This site on glycine--tRNA ligase asks a binder to handle both signs of charge at once. An arginine-rich helix lies beside a stretch where acidic residues flank a hydrophobic loop, so the binder has to cover nonpolar surface without burying charges that have no partner.

Target sequence: MDAVLAAQGSNPAHCAIAVRELTEWVSRPDWHTILPAYARCVRIVRSAPASPDTQSYQILPGSEPAELGLLEALQTTEAQLAGSQSATSPNAMLSAFTPMIPAVNRFFDEVLVMAEDAQVRQNRLALVGRIAALAEGVADFSRLEGF

Starting minibinder, 71 residues: SEERRRDYKYAALDILKFLLNKARKGKLTKEHVKILEKIEKELQKNKIIDEDDFKRLLKIFNKIVKDIKKQ

Predicted structure:
């Protein structure tokens, strides 16, 4: 599986586990709701001229409710992953990500990430970039069919 | 690269989706809707856009956002 090899190719034991886990996730009937939600985060971050500083997110005055909802969902996902022993596990990452999908979808429907105000834009890119970073060390999902 | 050009296209489509959702809620003028529908048609012709194309689209999108705020 190319996606796992791109992220973990130097660790054969973790790679074998990750390939098995990702294969099961890709086979799920609801995979078509999972991958696109994650892909939206990756694509908009990649469209930016420079990679966002994912640790720089700050709640700004006048933040949209959908933006705050996404932050709350992300914090829950990050807390679940911090408690996990499996930093390279697709099961851990995708299990933690899947519950935030409604917040991701609402965010992209209601909030303009590429705002003209540079501070607002960079701040929103930092938030979305934190979501994109969840797959670091797990798999390069951009290599998956349907991405 | 071709992969990065696809990212620009899909990022532009995401922004377009945001603005068309505003249209469905009656928050855009007929002139703004015509502009967005033209852009949507051009993007759906499988045209690969580069960074300069994306920047031009952003200026158009942000102009429409500014016009909405003045209403």
């Amino acid at each position: 599986m190319d996606a796992v090899l791109a992220a973990q190719g130097s660790n054969p034991a973790h790679c074998a586990i990750a390939v098995r886990e990702l294969t099961e996730w890709v086979s799920r009937p609801d995979w078509h709701t999972i991958l696109p939600a994650y892909a939206r985060c990756v694509r908009i971050v990649r469209s930016a001229p420079a990679s966002p500083d994912t640790q720089s997110y700050q709640i700004l005055p006048g933040s949209e409710p959908a933006e705050l909802g996404l932050l709350e969902a992300l914090q829950t996902t990050e807390a679940q992953l911090a408690g996990s022993q499996s930093a390279t596990s697709p099961n851990a990452m995708l299990s933690a990500f899947t519950p935030m999908i409604p917040a991701v979808n609402r965010f992209f429907d209601e909030v303009l990430v590429m705002a003209e105000d540079a501070q607002v834009r960079q701040n929103r890119l930092a938030l979305v970039g934190r979501i994109a970073a969840l797959a670091e060390g797990v798999a390069d999902f951009s290599r998956l069919e349907g991405f | 690269s071709e992969e990065r050009r696809r990212d620009y296209k899909y990022a532009a489509l995401d922004i377009l989706k945001f603005l068309l959702n505003k249209a469905r809620k009656g928050k855009l003028t007929k002139e703004h809707v015509k502009i967005l529908e033209k852009i949507e048609k051009e993007l759906q012709k499988n045209k690969i856009i580069d960074e300069d194309d994306f920047k031009r689209l952003l200026k158009i999108f942000n102009k429409i956002v500014k016009d909405i705020k003045k209403q």

All structures and outcomes here are computed, with a model judging predicted complexes, and none is measured.

At the start, E3, D7 and D14 on binder helix 1 form salt bridges with the target's arginine cluster (R40, R43 and R46), while binder I15 and F18 lie against the loop around target L112. From helix 3, F54 and L58 cover target M114, and N62 and K66 reach target E116. Every mutation is in the binder, and each trial is compared with the baseline, the best design up to that point.

## Trial 1: R4G/K66V

R4G/K66V is predicted to bind worse. In the baseline, R4 on helix 1 hydrogen bonds to the backbone of target R46 and A48, and K66 on helix 3 pairs with target E116. Neither new side chain can do those jobs, but the variant has no reliable pose, and either mutation could be responsible.

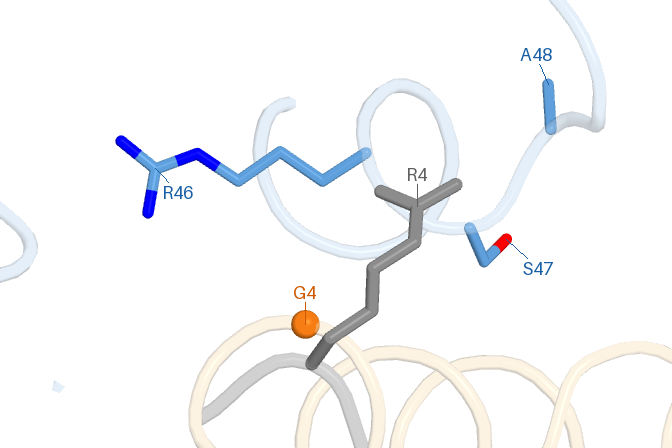
R4G near target R46, S47 and A48, with the old side chain in gray, the new one in orange and target residues in blue. Throughout, dashed lines are the polar contacts of just the one model drawn; some don't hold up in repeat predictions, and the text doesn't count them.

## Trial 2: T29S

With T29S, predicted affinity falls. T29 sits in a binder loop with no consistent target contact, and the serine variant cannot be placed confidently, so the contacts do not explain this result.

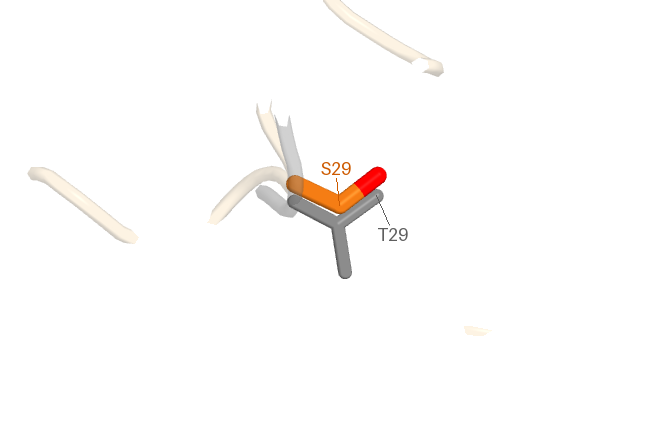
T29S, with no target residue close enough to be drawn.

## Trial 3: K17R/V65I

K17R/V65I lowers predicted affinity. K17 on helix 1 is near target R40, and arginine keeps that like charge. V65 on helix 3 only grazes target L112, and isoleucine adds bulk there. Without a dependable pose, neither effect can be confirmed.

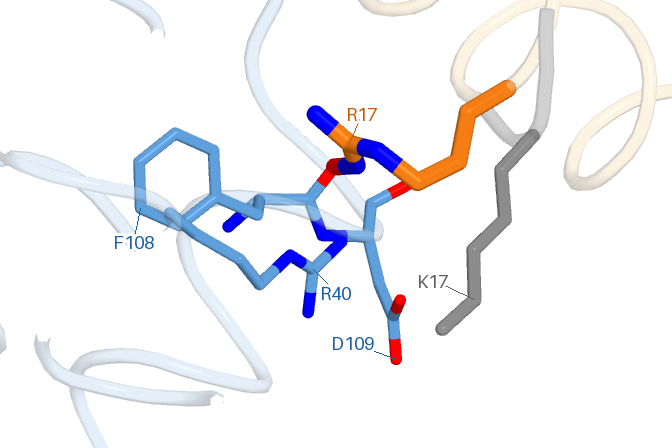
K17R beside target R40, F108 and D109.

## Trial 4: E3N

E3N is predicted to bind worse. E3, near the start of helix 1, forms a salt bridge with target R46, which a shorter, neutral asparagine cannot do. The new pose is uncertain, but losing an acid opposite the arginines is a plausible cause.

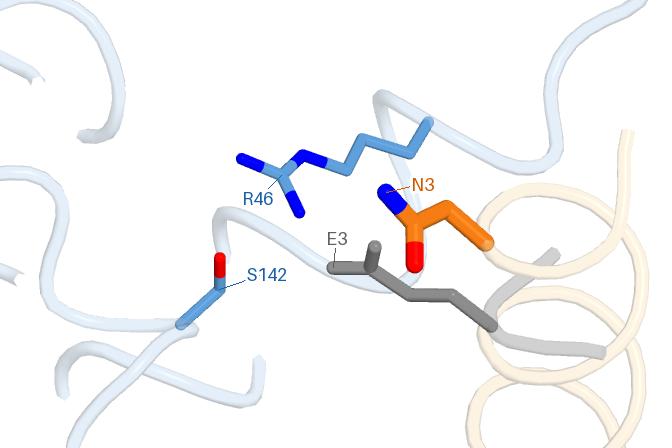
E3N with target R46 and S142.

## Trial 5: R4T/R6D

Predicted affinity falls with R4T/R6D, both on helix 1. Binder R6 lies near target R43, so aspartate looks attractive on charge alone. Threonine, however, is probably too short to keep R4's hydrogen bonds to the backbone of target R46 and A48. The variant's placement is too uncertain to show how these effects balance.

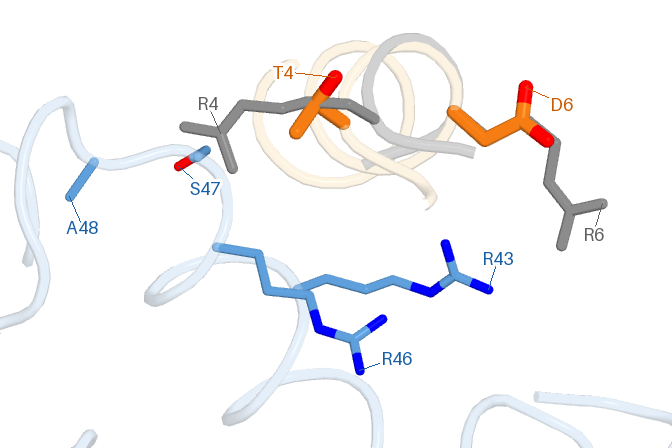
R4T/R6D laid onto the earlier design's pose, near target R43, R46, S47 and A48.

## Trial 6: F18Y

F18Y is predicted to bind worse. F18 on helix 1 rests against target E110, V111 and L112. An added hydroxyl may be hard to fit or to keep solvated there, though no trustworthy pose is available to check.

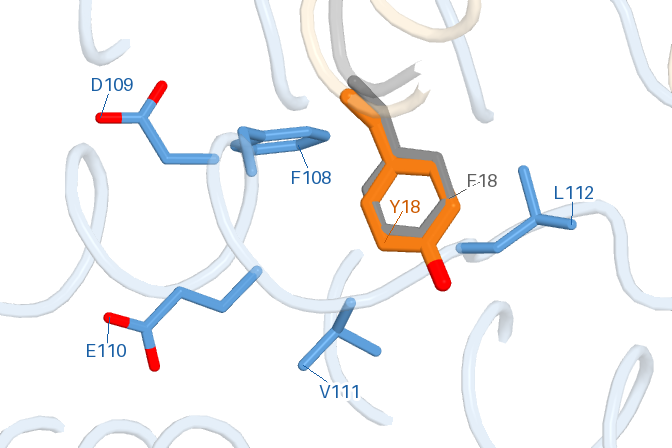
F18Y against target F108 through L112.

## Trial 7: R6K/Y8F

For R6K/Y8F, predicted affinity falls, leaving the starting design as the baseline. On helix 1, lysine retains the positive charge near target R43, while phenylalanine removes the hydroxyl from a ring that lies on target S47. Again the complex is unresolved. Since even mild mutations have this effect, the starting interface may be only marginally stable in the model.

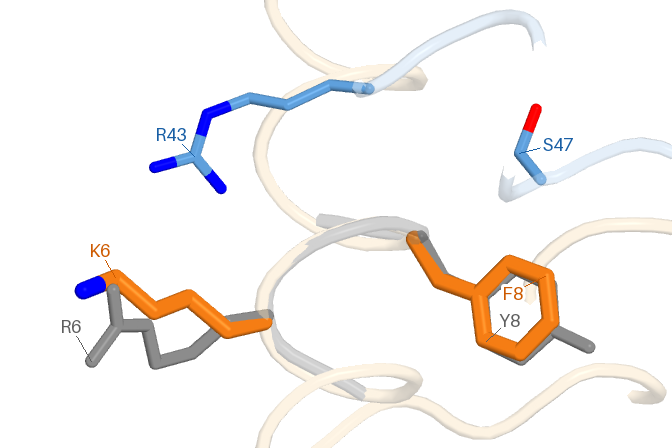
R6K/Y8F overlaid on the earlier design's pose, with target R43 and S47.

## Trial 8: Y8K/F18M

Y8K/F18M is predicted to bind far better and becomes the baseline. K8 keeps the contact with target S47 and adds a hydrogen bond to its backbone. M18 touches target E110, V111 and L112, as phenylalanine did, and also reaches D109. A flexible thioether side chain may follow this surface more closely than a rigid ring.

Elsewhere, binder N62 gains a hydrogen bond to the backbone of target M114 and contact with A115, while binder I15 loses contact with M114. This trial alone cannot divide the credit between the mutations.

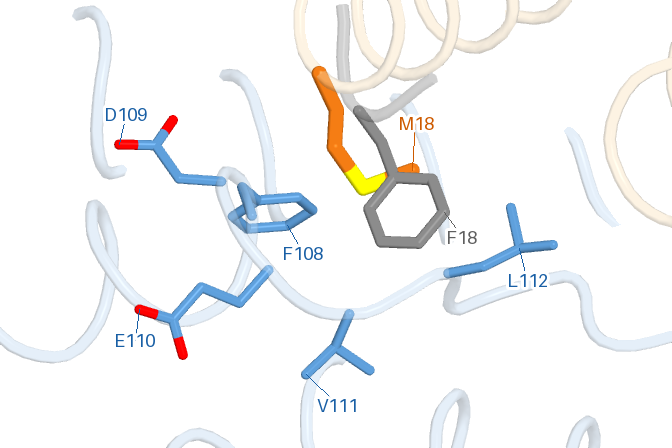
F18M alongside target F108 through L112.

## Trial 9: A11G

A11G makes predicted affinity fall sharply, and the binder no longer docks convincingly. The methyl group of A11, on helix 1, sits against target I44. Glycine removes that nonpolar contact and also tends to destabilize helices, and both effects could contribute.

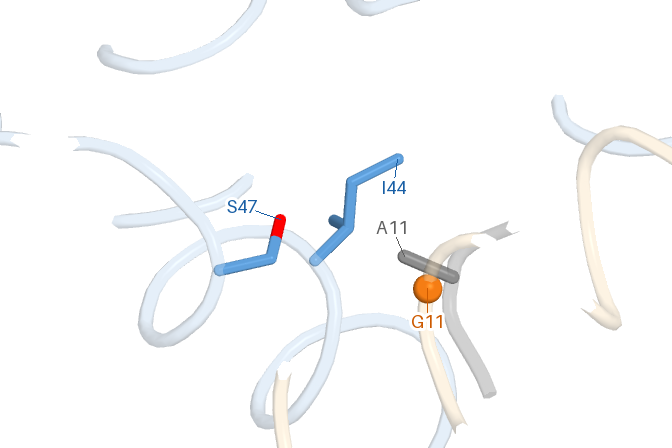
A11G laid onto the earlier design's pose, facing target I44 and S47.

## Trial 10: M18F/F54Y

M18F/F54Y is predicted to bind far worse, with no reliable pose. A ring replaces the methionine spanning target D109 to L112, and F54 on helix 3 gains a hydroxyl where it meets target S47 and M114. The result fits a preference for methionine at 18, but F54Y could also account for it.

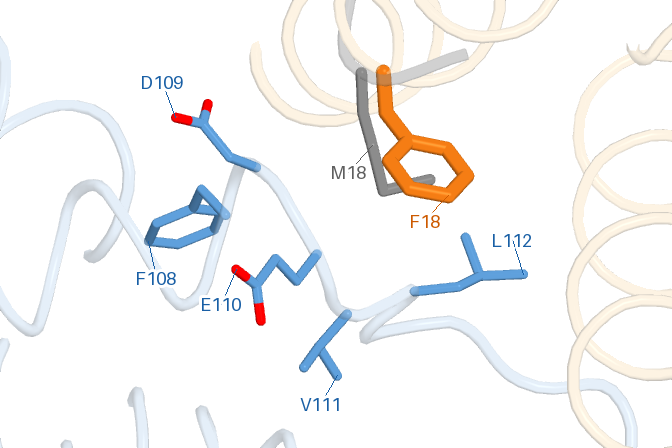
M18F superimposed on the earlier design's pose, by target F108 through L112.

## Trial 11: E51D/F54M

E51D/F54M leaves predicted affinity about the same and is not kept. On helix 3, E51 only brushes target P49, and D51 makes no lasting contact. M54 skims target S47 and lacks F54's contact with M114. The ring thus seems replaceable here, although the contacts do not explain why the reduced packing is tolerated.

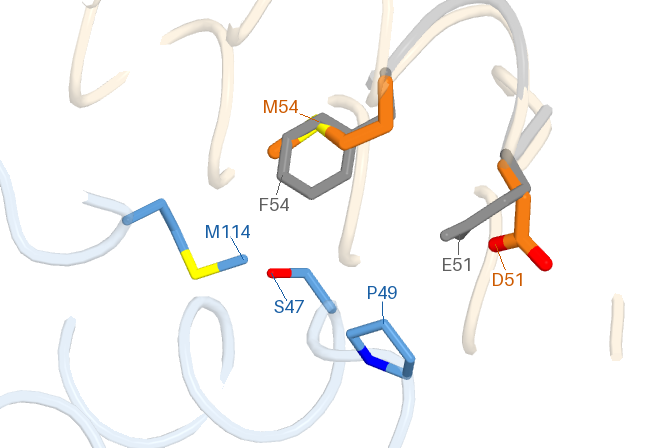
E51D/F54M with target S47, P49 and M114.

## Trial 12: N62Q

Predicted affinity rises with N62Q, which is carried forward. From helix 3, N62 hydrogen bonds to the backbone of target M114 and E116. Q62 bonds to that of M114 and A115, still lying against A115 and E116 but leaving L112. The extra methylene may give the amide a better approach to the loop's backbone. Farther away, binder D7 gains a salt bridge with target R43, and binder R4 loses its hydrogen bond to target A48.

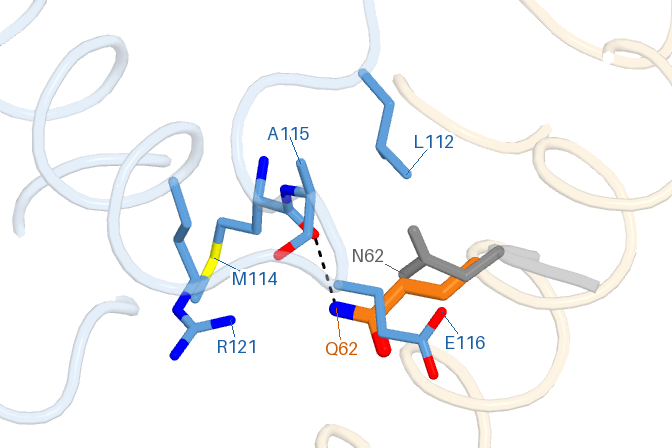
N62Q among target L112, M114, A115, E116 and R121.

## Trial 13: A11V

A11V is predicted to bind better and joins the baseline. Valine keeps alanine's contact with target I44 and extends to R43, whose long side chain offers nonpolar surface below its charged tip. Together with the glycine result, this suggests that filling the space matters, since valine helps despite being a poorer helix former than alanine.

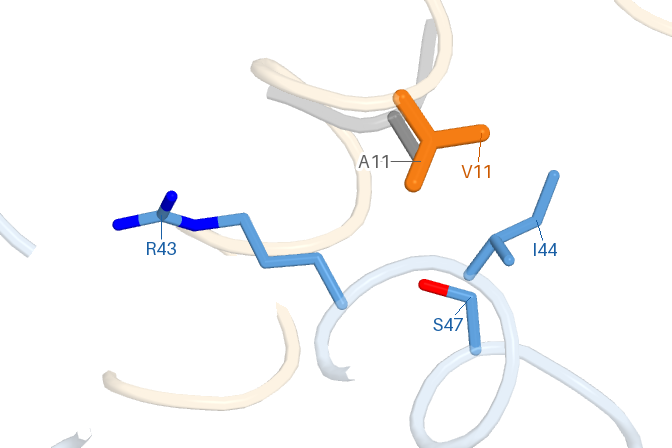
A11V opposite target R43, I44 and S47.

## Trial 14: F54Y

F54Y alone lowers predicted affinity. Where F54 rests on target S47 and M114, Y54 makes only glancing contact with M114. Binder D7 gains contact with target R46, but binder M18 loses target L112, Q62 its hydrogen bond to target A115, and K66 its salt bridge to target E116. Accommodating the hydroxyl may shift the binder along the loop, and it may have contributed in trial 10 too.

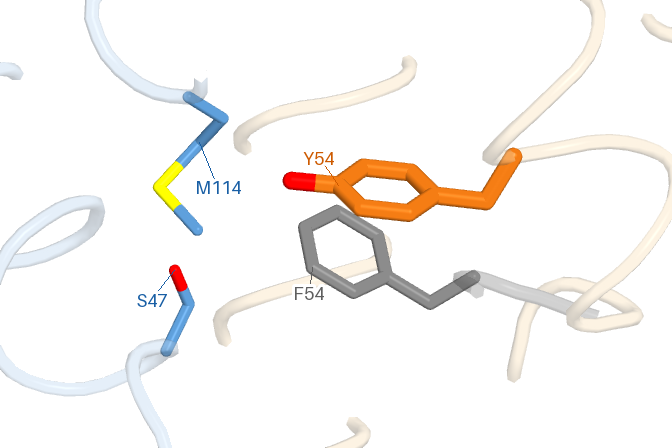
F54Y next to target S47 and M114.

## Trial 15: E51K

With E51K, predicted affinity is essentially unchanged, and the baseline keeps E51. Neither side chain engages the target consistently from this helix 3 position, which probably explains why even a charge reversal is tolerated.

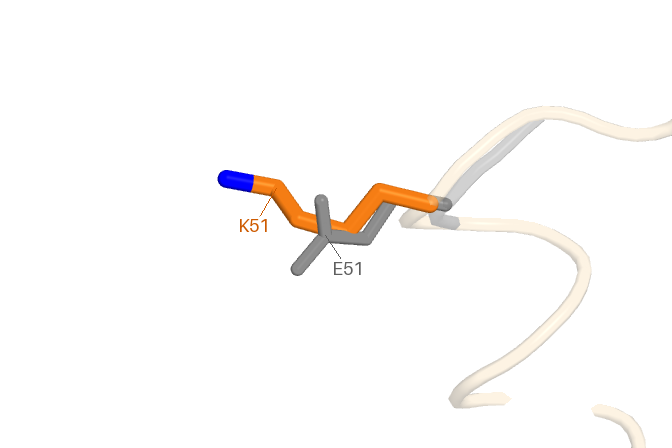
E51K, with no target residue near enough to show.

## Trial 16: K9W/K66R

K9W/K66R is predicted to bind better, and both mutations are kept. Position 9 on helix 1 has no persistent target contact before or after. R66 preserves the salt bridge to target E116 and also lies against that residue, as a broad guanidinium group is well suited to do. Binder K69 no longer sits near the like charge of target R124, while binder D14 loses some packing against target R40. The contacts point toward K66R, but an indirect effect of W9 cannot be excluded.

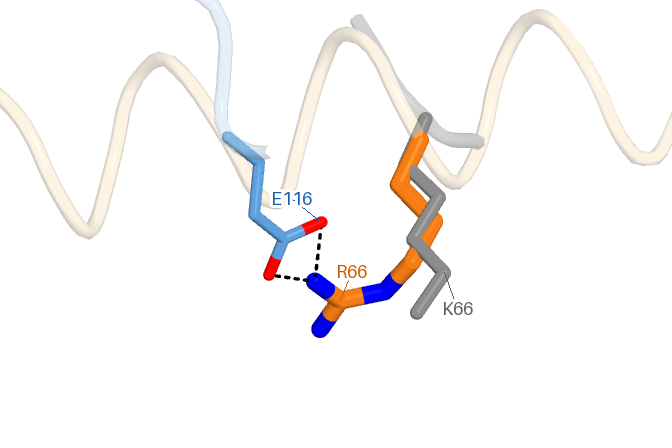
K66R with target E116.

## Trial 17: K8Y

K8Y makes little difference to predicted affinity, so K8 stays. In this baseline lysine only just reaches target S47, whereas tyrosine settles against it. Binder R4 also gains a hydrogen bond to the backbone of target R46, and binder D7 gains packing against R46, with no net predicted benefit. This neutral reversion suggests that F18M drove the gain in trial 8, although the background has since changed.

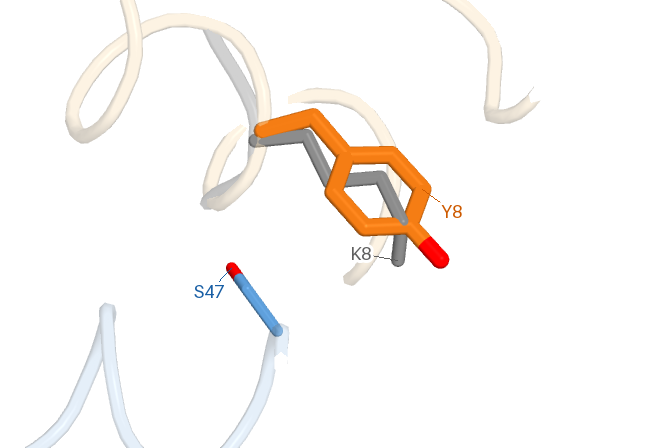
K8Y beside target S47.

## The resulting design

The best design carries Y8K/K9W/A11V/F18M/N62Q/K66R. It is predicted to bind far better than the start, with a confidently modelled interface.

Final sequence: SEERRRDKWYVALDILKMLLNKARKGKLTKEHVKILEKIEKELQKNKIIDEDDFKRLLKIFQKIVRDIKKQ

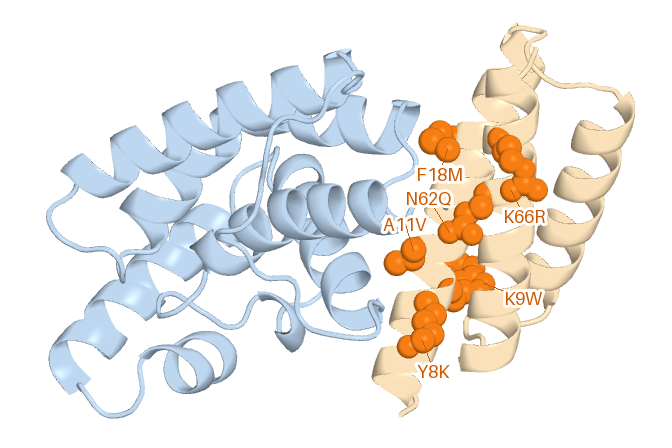
The whole final complex, with the target pale blue, the binder pale orange and side chains that differ from the start as orange spheres.

Against the target's basic helix, the predictions favor acids around a compact hydrophobic contact. Binder E3, D7 and D14 pair with the arginines, R4 and Y10 lie against target R46 and R43 respectively, and valine at 11 fits against target R43 and I44.

Along the target's loop, they favor nonpolar cover, most likely with flexible methionine at binder position 18. Binder I15 and V65 meet target L112, and F54 and L58 meet target M114. Glutamine at 62 supplies hydrogen bonds to the loop's backbone, and a positive side chain at 66, possibly best as arginine, pairs with target E116. The roles of binder D7, Y10, D14, I15 and L58 rest on modelled contacts alone, since no trial changes them.

Binder position 8 accepts lysine or tyrosine, and 51 accepts either charge. The predictions argue against glycine at 11, tyrosine at 18 or 54, and replacing the acid at 3 with asparagine. Shortening R4 also looks unfavorable, though it is only tried alongside other mutations.